Nanobody side chains at the surface of a bacterial cold shock protein

The target was probable cold shock protein A, from a bacterial family known for binding single-stranded nucleic acids. Its site was a face of β-strands bearing aromatic side chains, bordered by loops.

Target sequence: MQQGIVKWFNAEKGFGFISPDDGSADIFVHYTEIVGSGFRTLEEDQRVEFEVGRSAKGLQAQRVTLLGA

Starting nanobody, the first working design: QVQLVESGGGLVQPGGSLRLSCAASGSITDDKLYGWYRQAPGKQRELVAHIFGGDRTNYADSVKGRFTISRDNAKNTVYLQMNSLKPEDTAVYYCNEQDVSSGSFSYDGSGENDSWGQGTQVTVSS

Predicted starting complex, target first:
């Protein structure tokens, strides 16, 4: 698990990018990877915990959990 | 699916600048992810920069501070301003439009995509 800050997220299109705390490149996040039963959305500057996974389309954040929402 | 045509490449000395253009056959829209990618011979294609919604940008670490992606909706064009060019920037540069809402895309350039243009060659050599 890694931590990062939501750089931006578009709720209408359901995707965005997270800036990881370790200084690695911004990582893509799709709303289907947001853990929870409520809103599957993120807001700029929210702190998150996530895993990095590889799909056929590239690296992405998986199992994204909001921290301190 | 819009047609995208890249231009502005060429031969330039280290430290020089180029501005790449990506002309769209239709309107540039706020609901798509526009990006520049590059592929050097024998290497995998890699992300250079993204723009979404006109002001949401992301850059590869290797180009931060040197390259700027922008768009001009009136001209249906996405730009890549490349400054302080290095020999390592030598590659074919591709413009790409992706609809990321359905999950069928390759945001980091490591996978296959069906929406690539023919590309424009940038060569940085003394």
């Amino acid at each position: 698990m890694q931590q990062g800050i939501v750089k931006w997220f578009n709720a209408e299109k359901g995707f965005g990018f997270i800036s990881p705390d370790d200084g690695s490149a911004d990582i893509f996040v799709h709303y289907t990877e947001i853990v929870g039963s409520g809103f599957r959305t993120l807001e700029e500057d929210q702190r998150v915990e996530f895993e990095v996974g590889r799909s056929a389309k590239g690296l992405q954040a998986q199992r994204v959990t909001l921290l301190g929402a | 699916q819009v047609q995208l045509v890249e231009s502005g490449g060429g031969l330039v000395q280290p430290g020089g600048s180029l501005r790449l253009s990506c002309a769209a056959s239709g309107s540039i829209t706020d609901d798509k992810l526009y990006g520049w990618y590059r592929q050097a011979p024998g290497k995998q294609r890699e992300l250079v920069a993204h723009i979404f919604g006109g002001d949401r940008t992301n850059y590869a670490d290797s180009v931060k501070g040197r390259f700027t992606i922008s768009r001009d909706n009136a001209k249906n064009t996405v730009y890549l301003q490349m400054n302080s060019l290095k020999p390592e920037d030598t590659a074919v540069y591709y413009c790409n439009e992706q609809d990321v809402s359905s999950g069928s895309f390759s945001y980091d350039g490591s996978g296959e995509n069906d929406s690539w243009g023919q590309g424009t060659q940038v060569t940085v050599s003394s």

Residues are numbered sequentially along each chain, without an antibody numbering scheme. All structures and effects described here were computed, and none was confirmed by experiment.

Initially, the binder's CDR2 loop lay against target W8, F15 and F17, while CDR3 reached target F28 and the K57–L59 stretch. Swaps always refer to the binder, and each variant was compared with the working design of the time.

1. R56W in CDR2 with Y107I in CDR3 ranked worse. Binder R56 had rested on target W8, while Y107 had touched target F28, G58 and L59 and hydrogen-bonded to the backbone of K57 and L59. The variant could not be placed reliably, leaving each swap's share unknown.

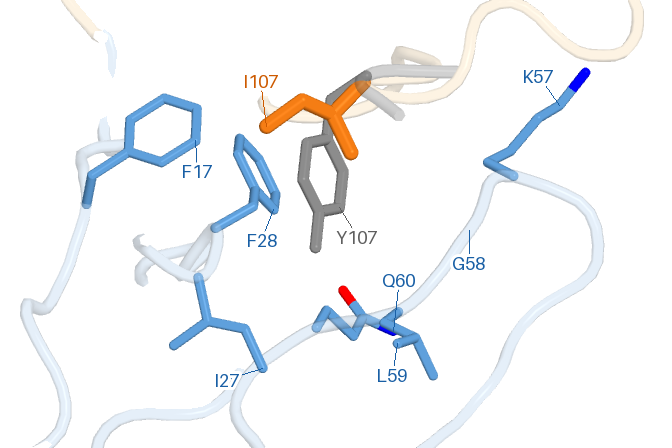
Y107I, laid onto the earlier pose near target F28, G58 and L59, with the old side chain gray, the new one orange and target residues blue. In every panel, a dashed line is a polar contact in that particular model; the discussion ignores those that don't recur across predictions.

2. N58M in CDR2 gave a predicted loss. The asparagine had lain against target F17. Methionine is longer and lacks the polar amide, but without a dependable pose, neither difference could be identified as the cause.

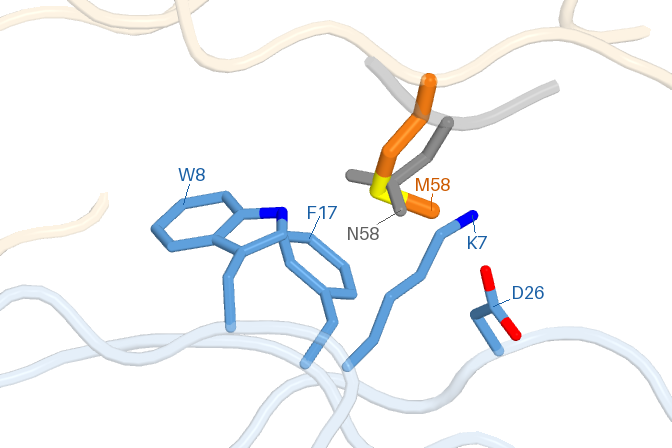
N58M beside target F17 and D26.

3. D31W in CDR1 with F105M in CDR3 was expected to hurt. The pair removed the charge that had paired with target K13 and the ring that had met target F28. Either could have mattered, and the new binding mode was uncertain.

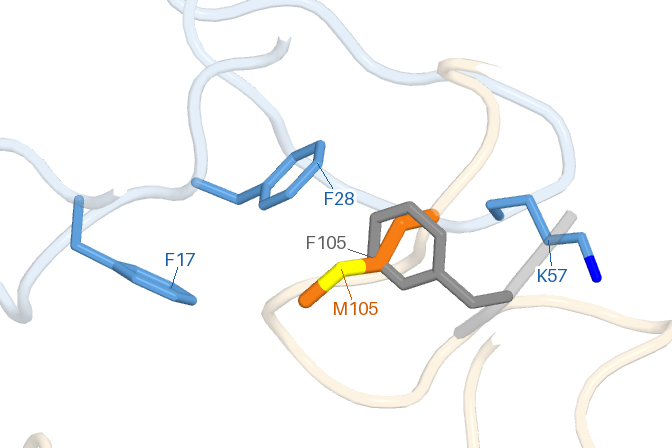
F105M beside target F17, F28 and K57.

4. L33I in CDR1 with S104W in CDR3 produced a predicted gain and became the working design. Binder L33 had only grazed target F15, whereas isoleucine packed against F15 and F17. Binder S104 had lacked a steady partner, but tryptophan's broad ring lay against target G53–S55 and K57–Q60.

The pose shifted too. Binder N58 left target F17 to hydrogen-bond with D26, the binder's G103 backbone bonded to target Q60, and binder F105 reached target F17. Binder D31 lost its salt bridge, and Y107 stopped packing on target F28, now hydrogen-bonding to the target backbone at D26 and F28. This variant alone could not divide the credit.

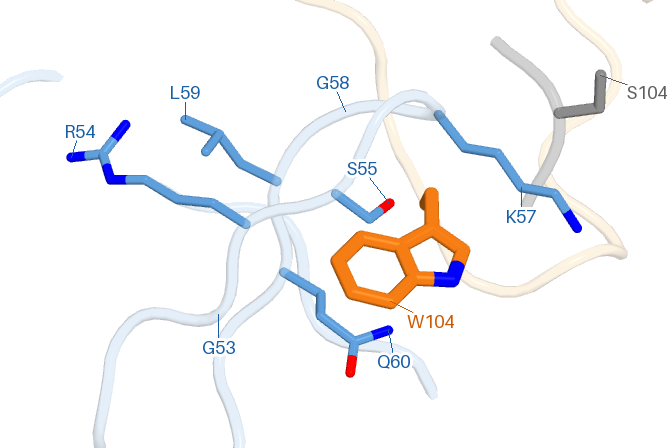
S104W among target G53–S55 and K57–Q60, with the old binder laid onto the new pose.

5. G103W with Y107K, both in CDR3, ranked far worse, and no trustworthy pose emerged. Bulk at binder 103 may have disturbed its backbone bond to target Q60, or lysine may have failed to replace the tyrosine's hydrogen bonds and packing against target L59.

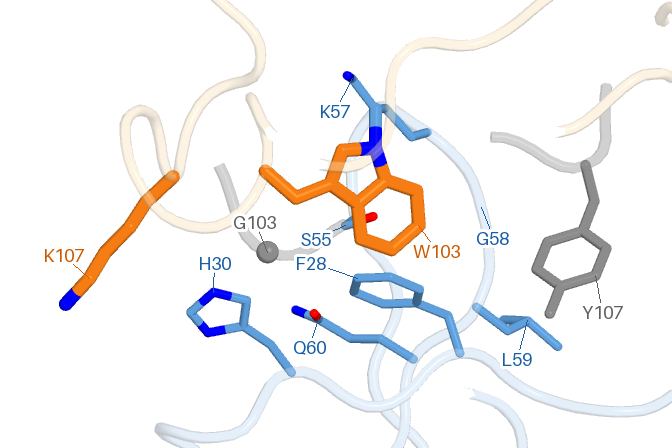
G103W and Y107K near target F28, L59 and Q60.

6. W104S with Y107G caused a large predicted loss. Both of these CDR3 rings, which had lain against target L59 and its surroundings, were stripped away together, and the binder could no longer be positioned with confidence.

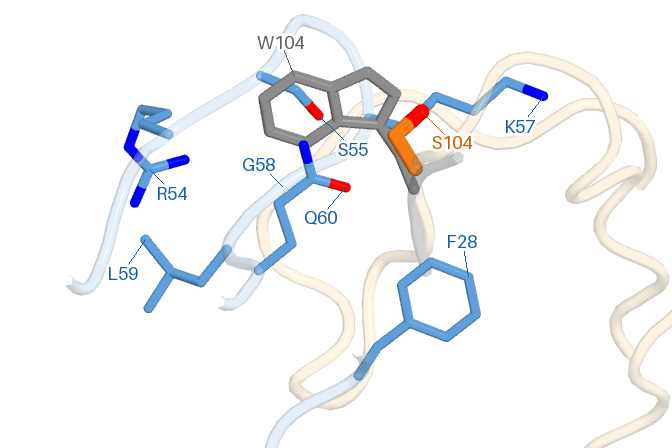
W104S beside target R54, S55 and K57–Q60.

7. With N58S, the modelled interaction got much stronger, and the swap was kept. Serine hydrogen-bonded to target D26 just as asparagine had, while binder F52 lost contact with target K13. These contacts did not explain so large an effect, though a shorter donor may have fitted beside the carboxylate more easily.

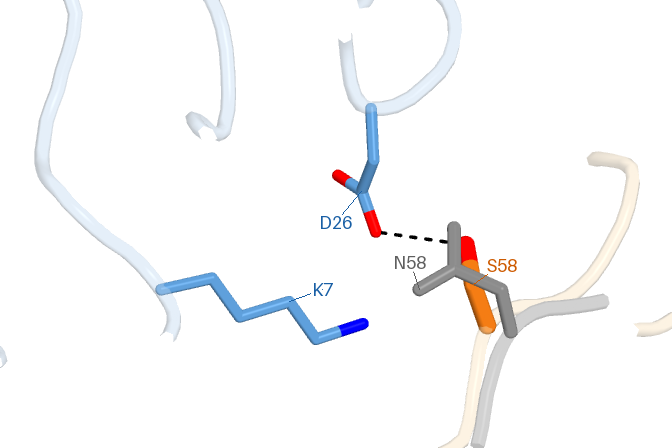
N58S beside target K7 and D26.

8. T57S with S58W in CDR2 had a strongly negative predicted effect. Binder 57 kept its backbone bond to target K7, but tryptophan merely leaned on target D26 where serine had hydrogen-bonded. Binder F52 also moved from target N10 and F15 to F17. Bulk at 58 was the likelier cause, although it was not isolated.

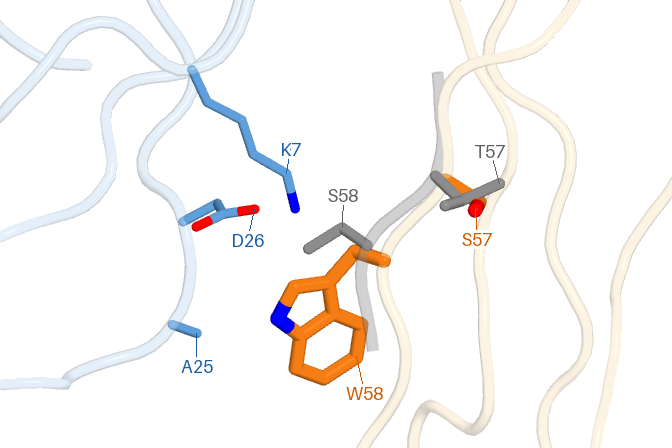
S58W and T57S near target K7, A25 and D26.

9. W104S alone ranked far worse. Of the target patch that tryptophan had covered, serine touched only K57, and binder F105 lost its backbone bond to target L59. A new bond from the binder's S101 backbone to target H30 did not compensate. The tryptophan therefore appeared to anchor CDR3.

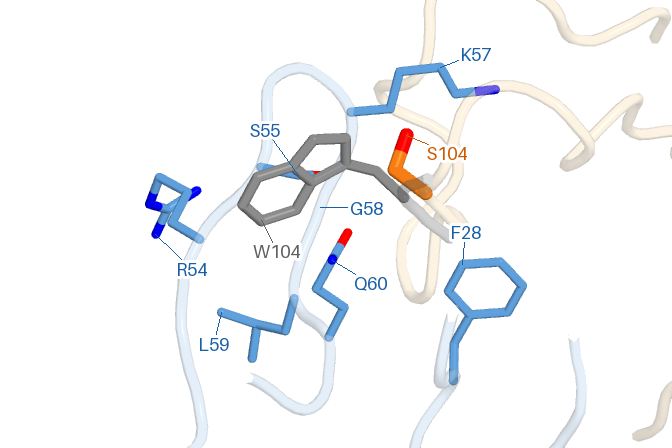
W104S near target K57, G58, L59 and Q60.

10. R56K in CDR2 with E112D in CDR3 left the ranking essentially unchanged and was not adopted. Lysine still lay against target W8 but lacked the salt bridge that arginine had by then formed with target E44, suggesting that the bridge was dispensable. Neither acid at binder 112 had a steady partner.

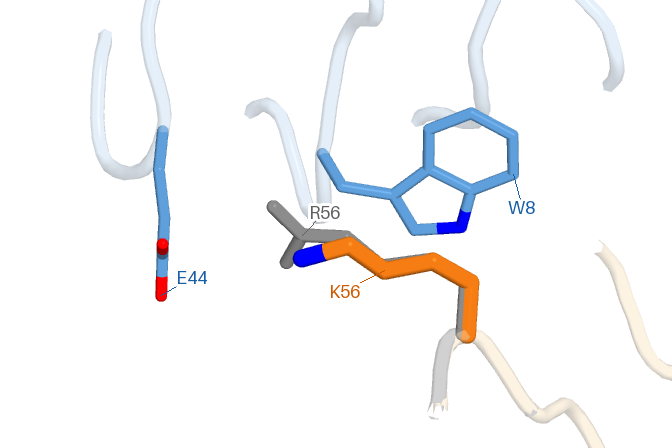
R56K with target W8 and E44.

11. R56K and E112D together with D114N in CDR3 ranked better, and all three entered the working design. The swapped positions made the same contacts as in variant 10, and that comparison pointed to D114N, at least in this combination. Neither residue at binder 114 steadily touched the target, so the contacts offered no explanation.

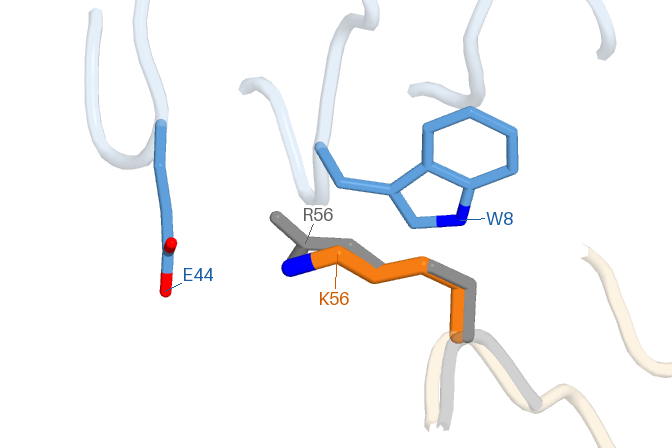
R56K beside target W8 and E44.

12. W104S, made in this updated design, brought a large predicted loss. Tryptophan's broad contact with target G53–S55 and K57–Q60 again shrank to K57 alone, so the recent swaps had not relieved the dependence on that ring.

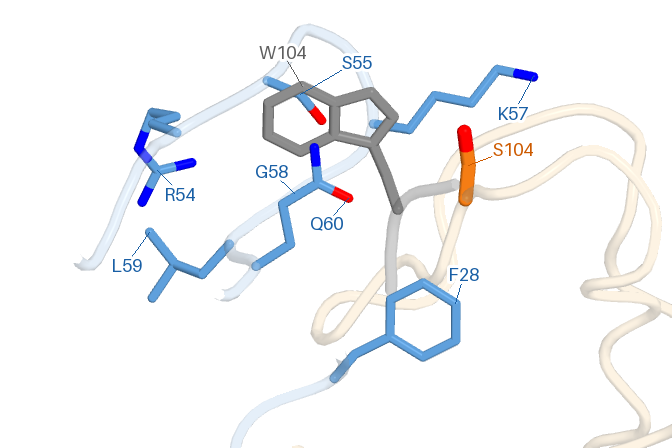
W104S with target R54, S55 and K57–Q60.

13. S102G, W104S and Y107G in CDR3 made the modelled interaction much weaker. The glycines held no steady contacts, S104 only brushed target F28, K57 and Q60, and binder G103 and F105 lost their backbone bonds. Binder S106 gained a bond to the target's K57 backbone. Since W104S alone had been so costly, the glycines' contribution was unclear.

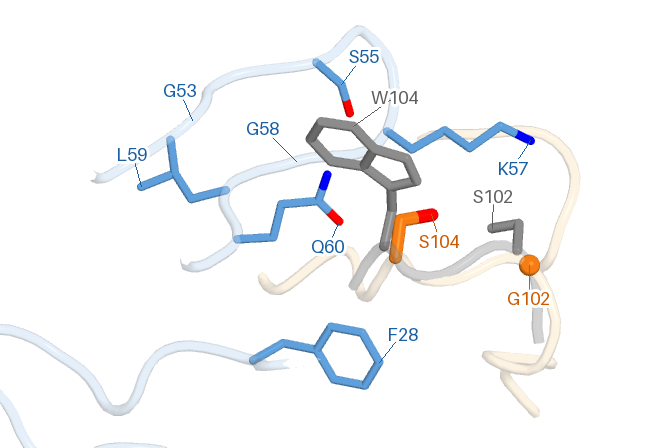
W104S and S102G near target S55, K57 and Q60.

14. D30F in CDR1 with Y107F in CDR3 was expected to hurt greatly. Binder F30 packed against target K13, which aspartate had scarcely reached. Binder F107, lacking tyrosine's hydroxyl, lost the bonds to the target's D26 and F28 backbone and moved from L59 to F17. Binder I33 and H50 lost target F17, and D31 lost target K13. New contacts, including binder D112 and N113 with target K57, did not offset the changes.

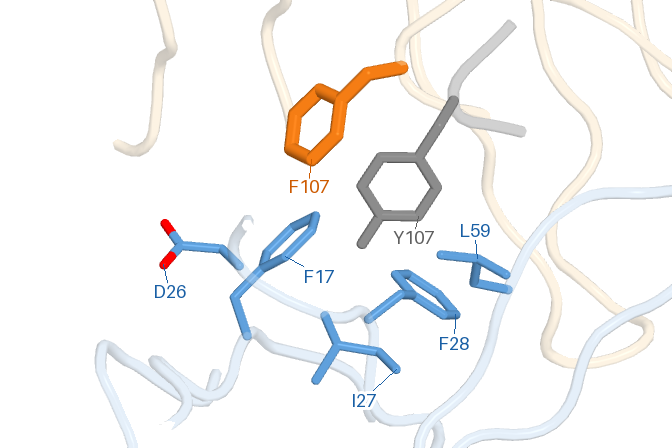
Y107F among target F17, D26, F28 and L59.

15. D31E in CDR1 made no appreciable predicted difference and was not kept. The longer acid formed a salt bridge with target K13, which aspartate had only rested against. Such an exposed ion pair may have gained little over contact with water.

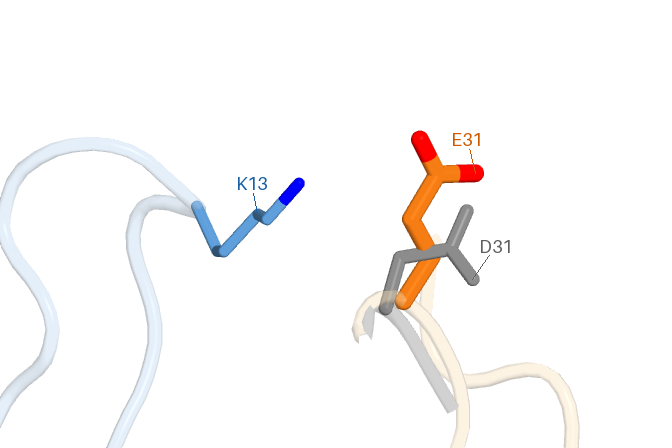
D31E beside target K13.

16. W104L ranked far worse. Leucine, like serine, packed only on target K57, and binder G103 lost its bond to target Q60. A hydrophobic side chain was apparently insufficient without tryptophan's size and flat shape.

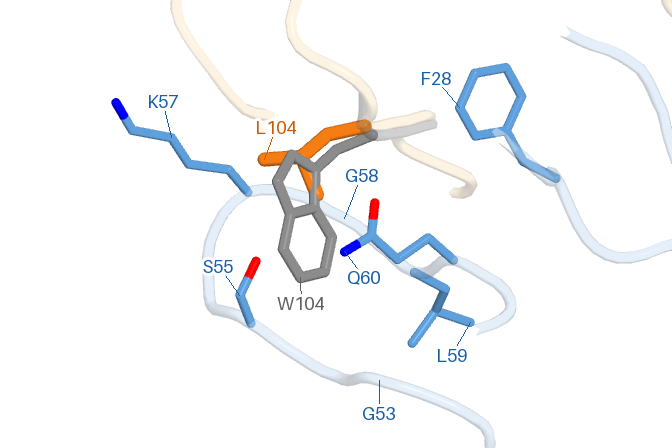
W104L near target S55 and K57–Q60.

17. For K56S in CDR2 with Y107F, the predicted effect was strongly negative. Binder S56 kept contact with target W8 and added a hydrogen bond to it. Binder F107 stayed on target L59 but lost the bonds to the D26 and F28 backbone. Binder F52 traded target N10 and F15 for F17, and binder I33 reached target F28. Together with variant 14, this implicated the hydroxyl, although Y107F was never tried alone.

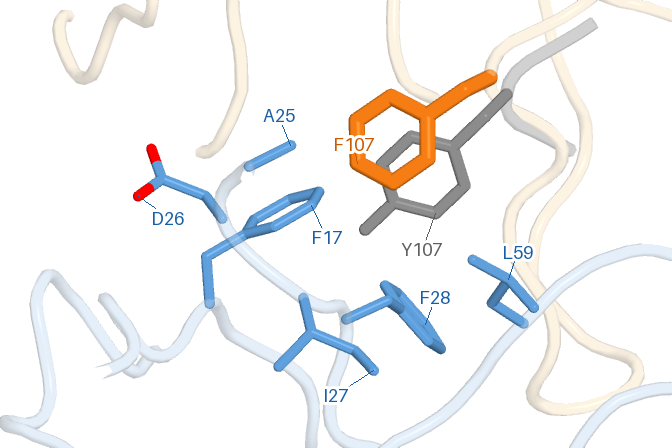
Y107F near target D26, F28 and L59.

18. F52I and S58T in CDR2 with S101I in CDR3 gave a large predicted loss. Binder F52 had covered target W8, N10 and F15, S58 had bonded to target D26, and S101 had skimmed target H30. All the replacements were β-branched and might have fitted awkwardly, but no reliable pose was available to show it.

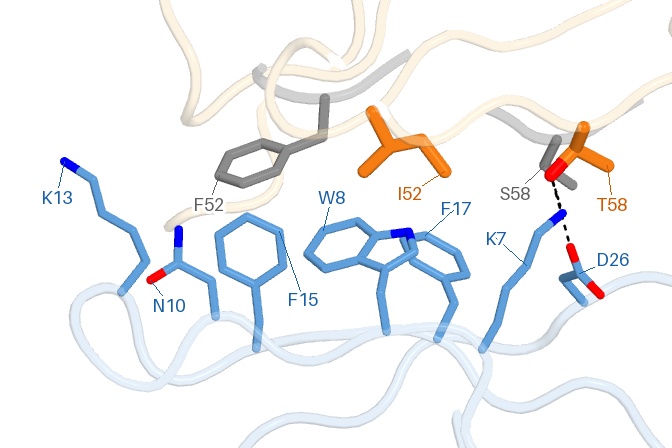
F52I and S58T near target W8, N10, F15 and D26.

The best design overall was variant 11, carrying L33I, R56K, N58S, S104W, E112D and D114N. It ranked far better than the start, and its interface was predicted with confidence.

Final sequence: QVQLVESGGGLVQPGGSLRLSCAASGSITDDKIYGWYRQAPGKQRELVAHIFGGDKTSYADSVKGRFTISRDNAKNTVYLQMNSLKPEDTAVYYCNEQDVSSGWFSYDGSGDNNSWGQGTQVTVSS

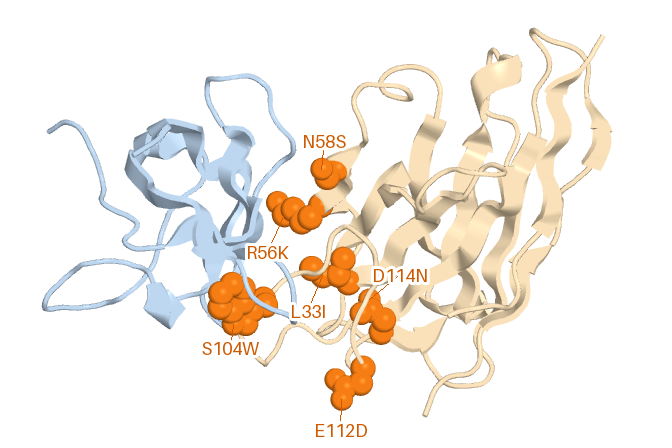
The whole final complex, with the target pale blue, the binder pale orange and side chains that differ from the start as orange spheres.

Against this target, the predictions favored tryptophan at binder 104, spread over target G53–S55 and K57–Q60, and a small hydrogen-bond donor, serine, at binder 58 beside target D26. Less directly, they favored tyrosine at binder 107, bonded to the target's D26 and F28 backbone. Binder I33, H50, F52, V100 and F105 covered the target's aromatic face with rings and nonpolar side chains, while the binder backbone at 57, 103 and 105 bonded to target K7, Q60 and L59, respectively.

Lysine or arginine served at binder 56 against target W8, and either acid at binder 31, with extra salt bridges bringing no evident predicted benefit. Asparagine was favored at binder 114, for reasons the contacts did not reveal. The predictions argued against shrinking binder 104 or putting a long or bulky nonpolar residue at 58 and, on the evidence of combined swaps only, against removing the hydroxyl at 107.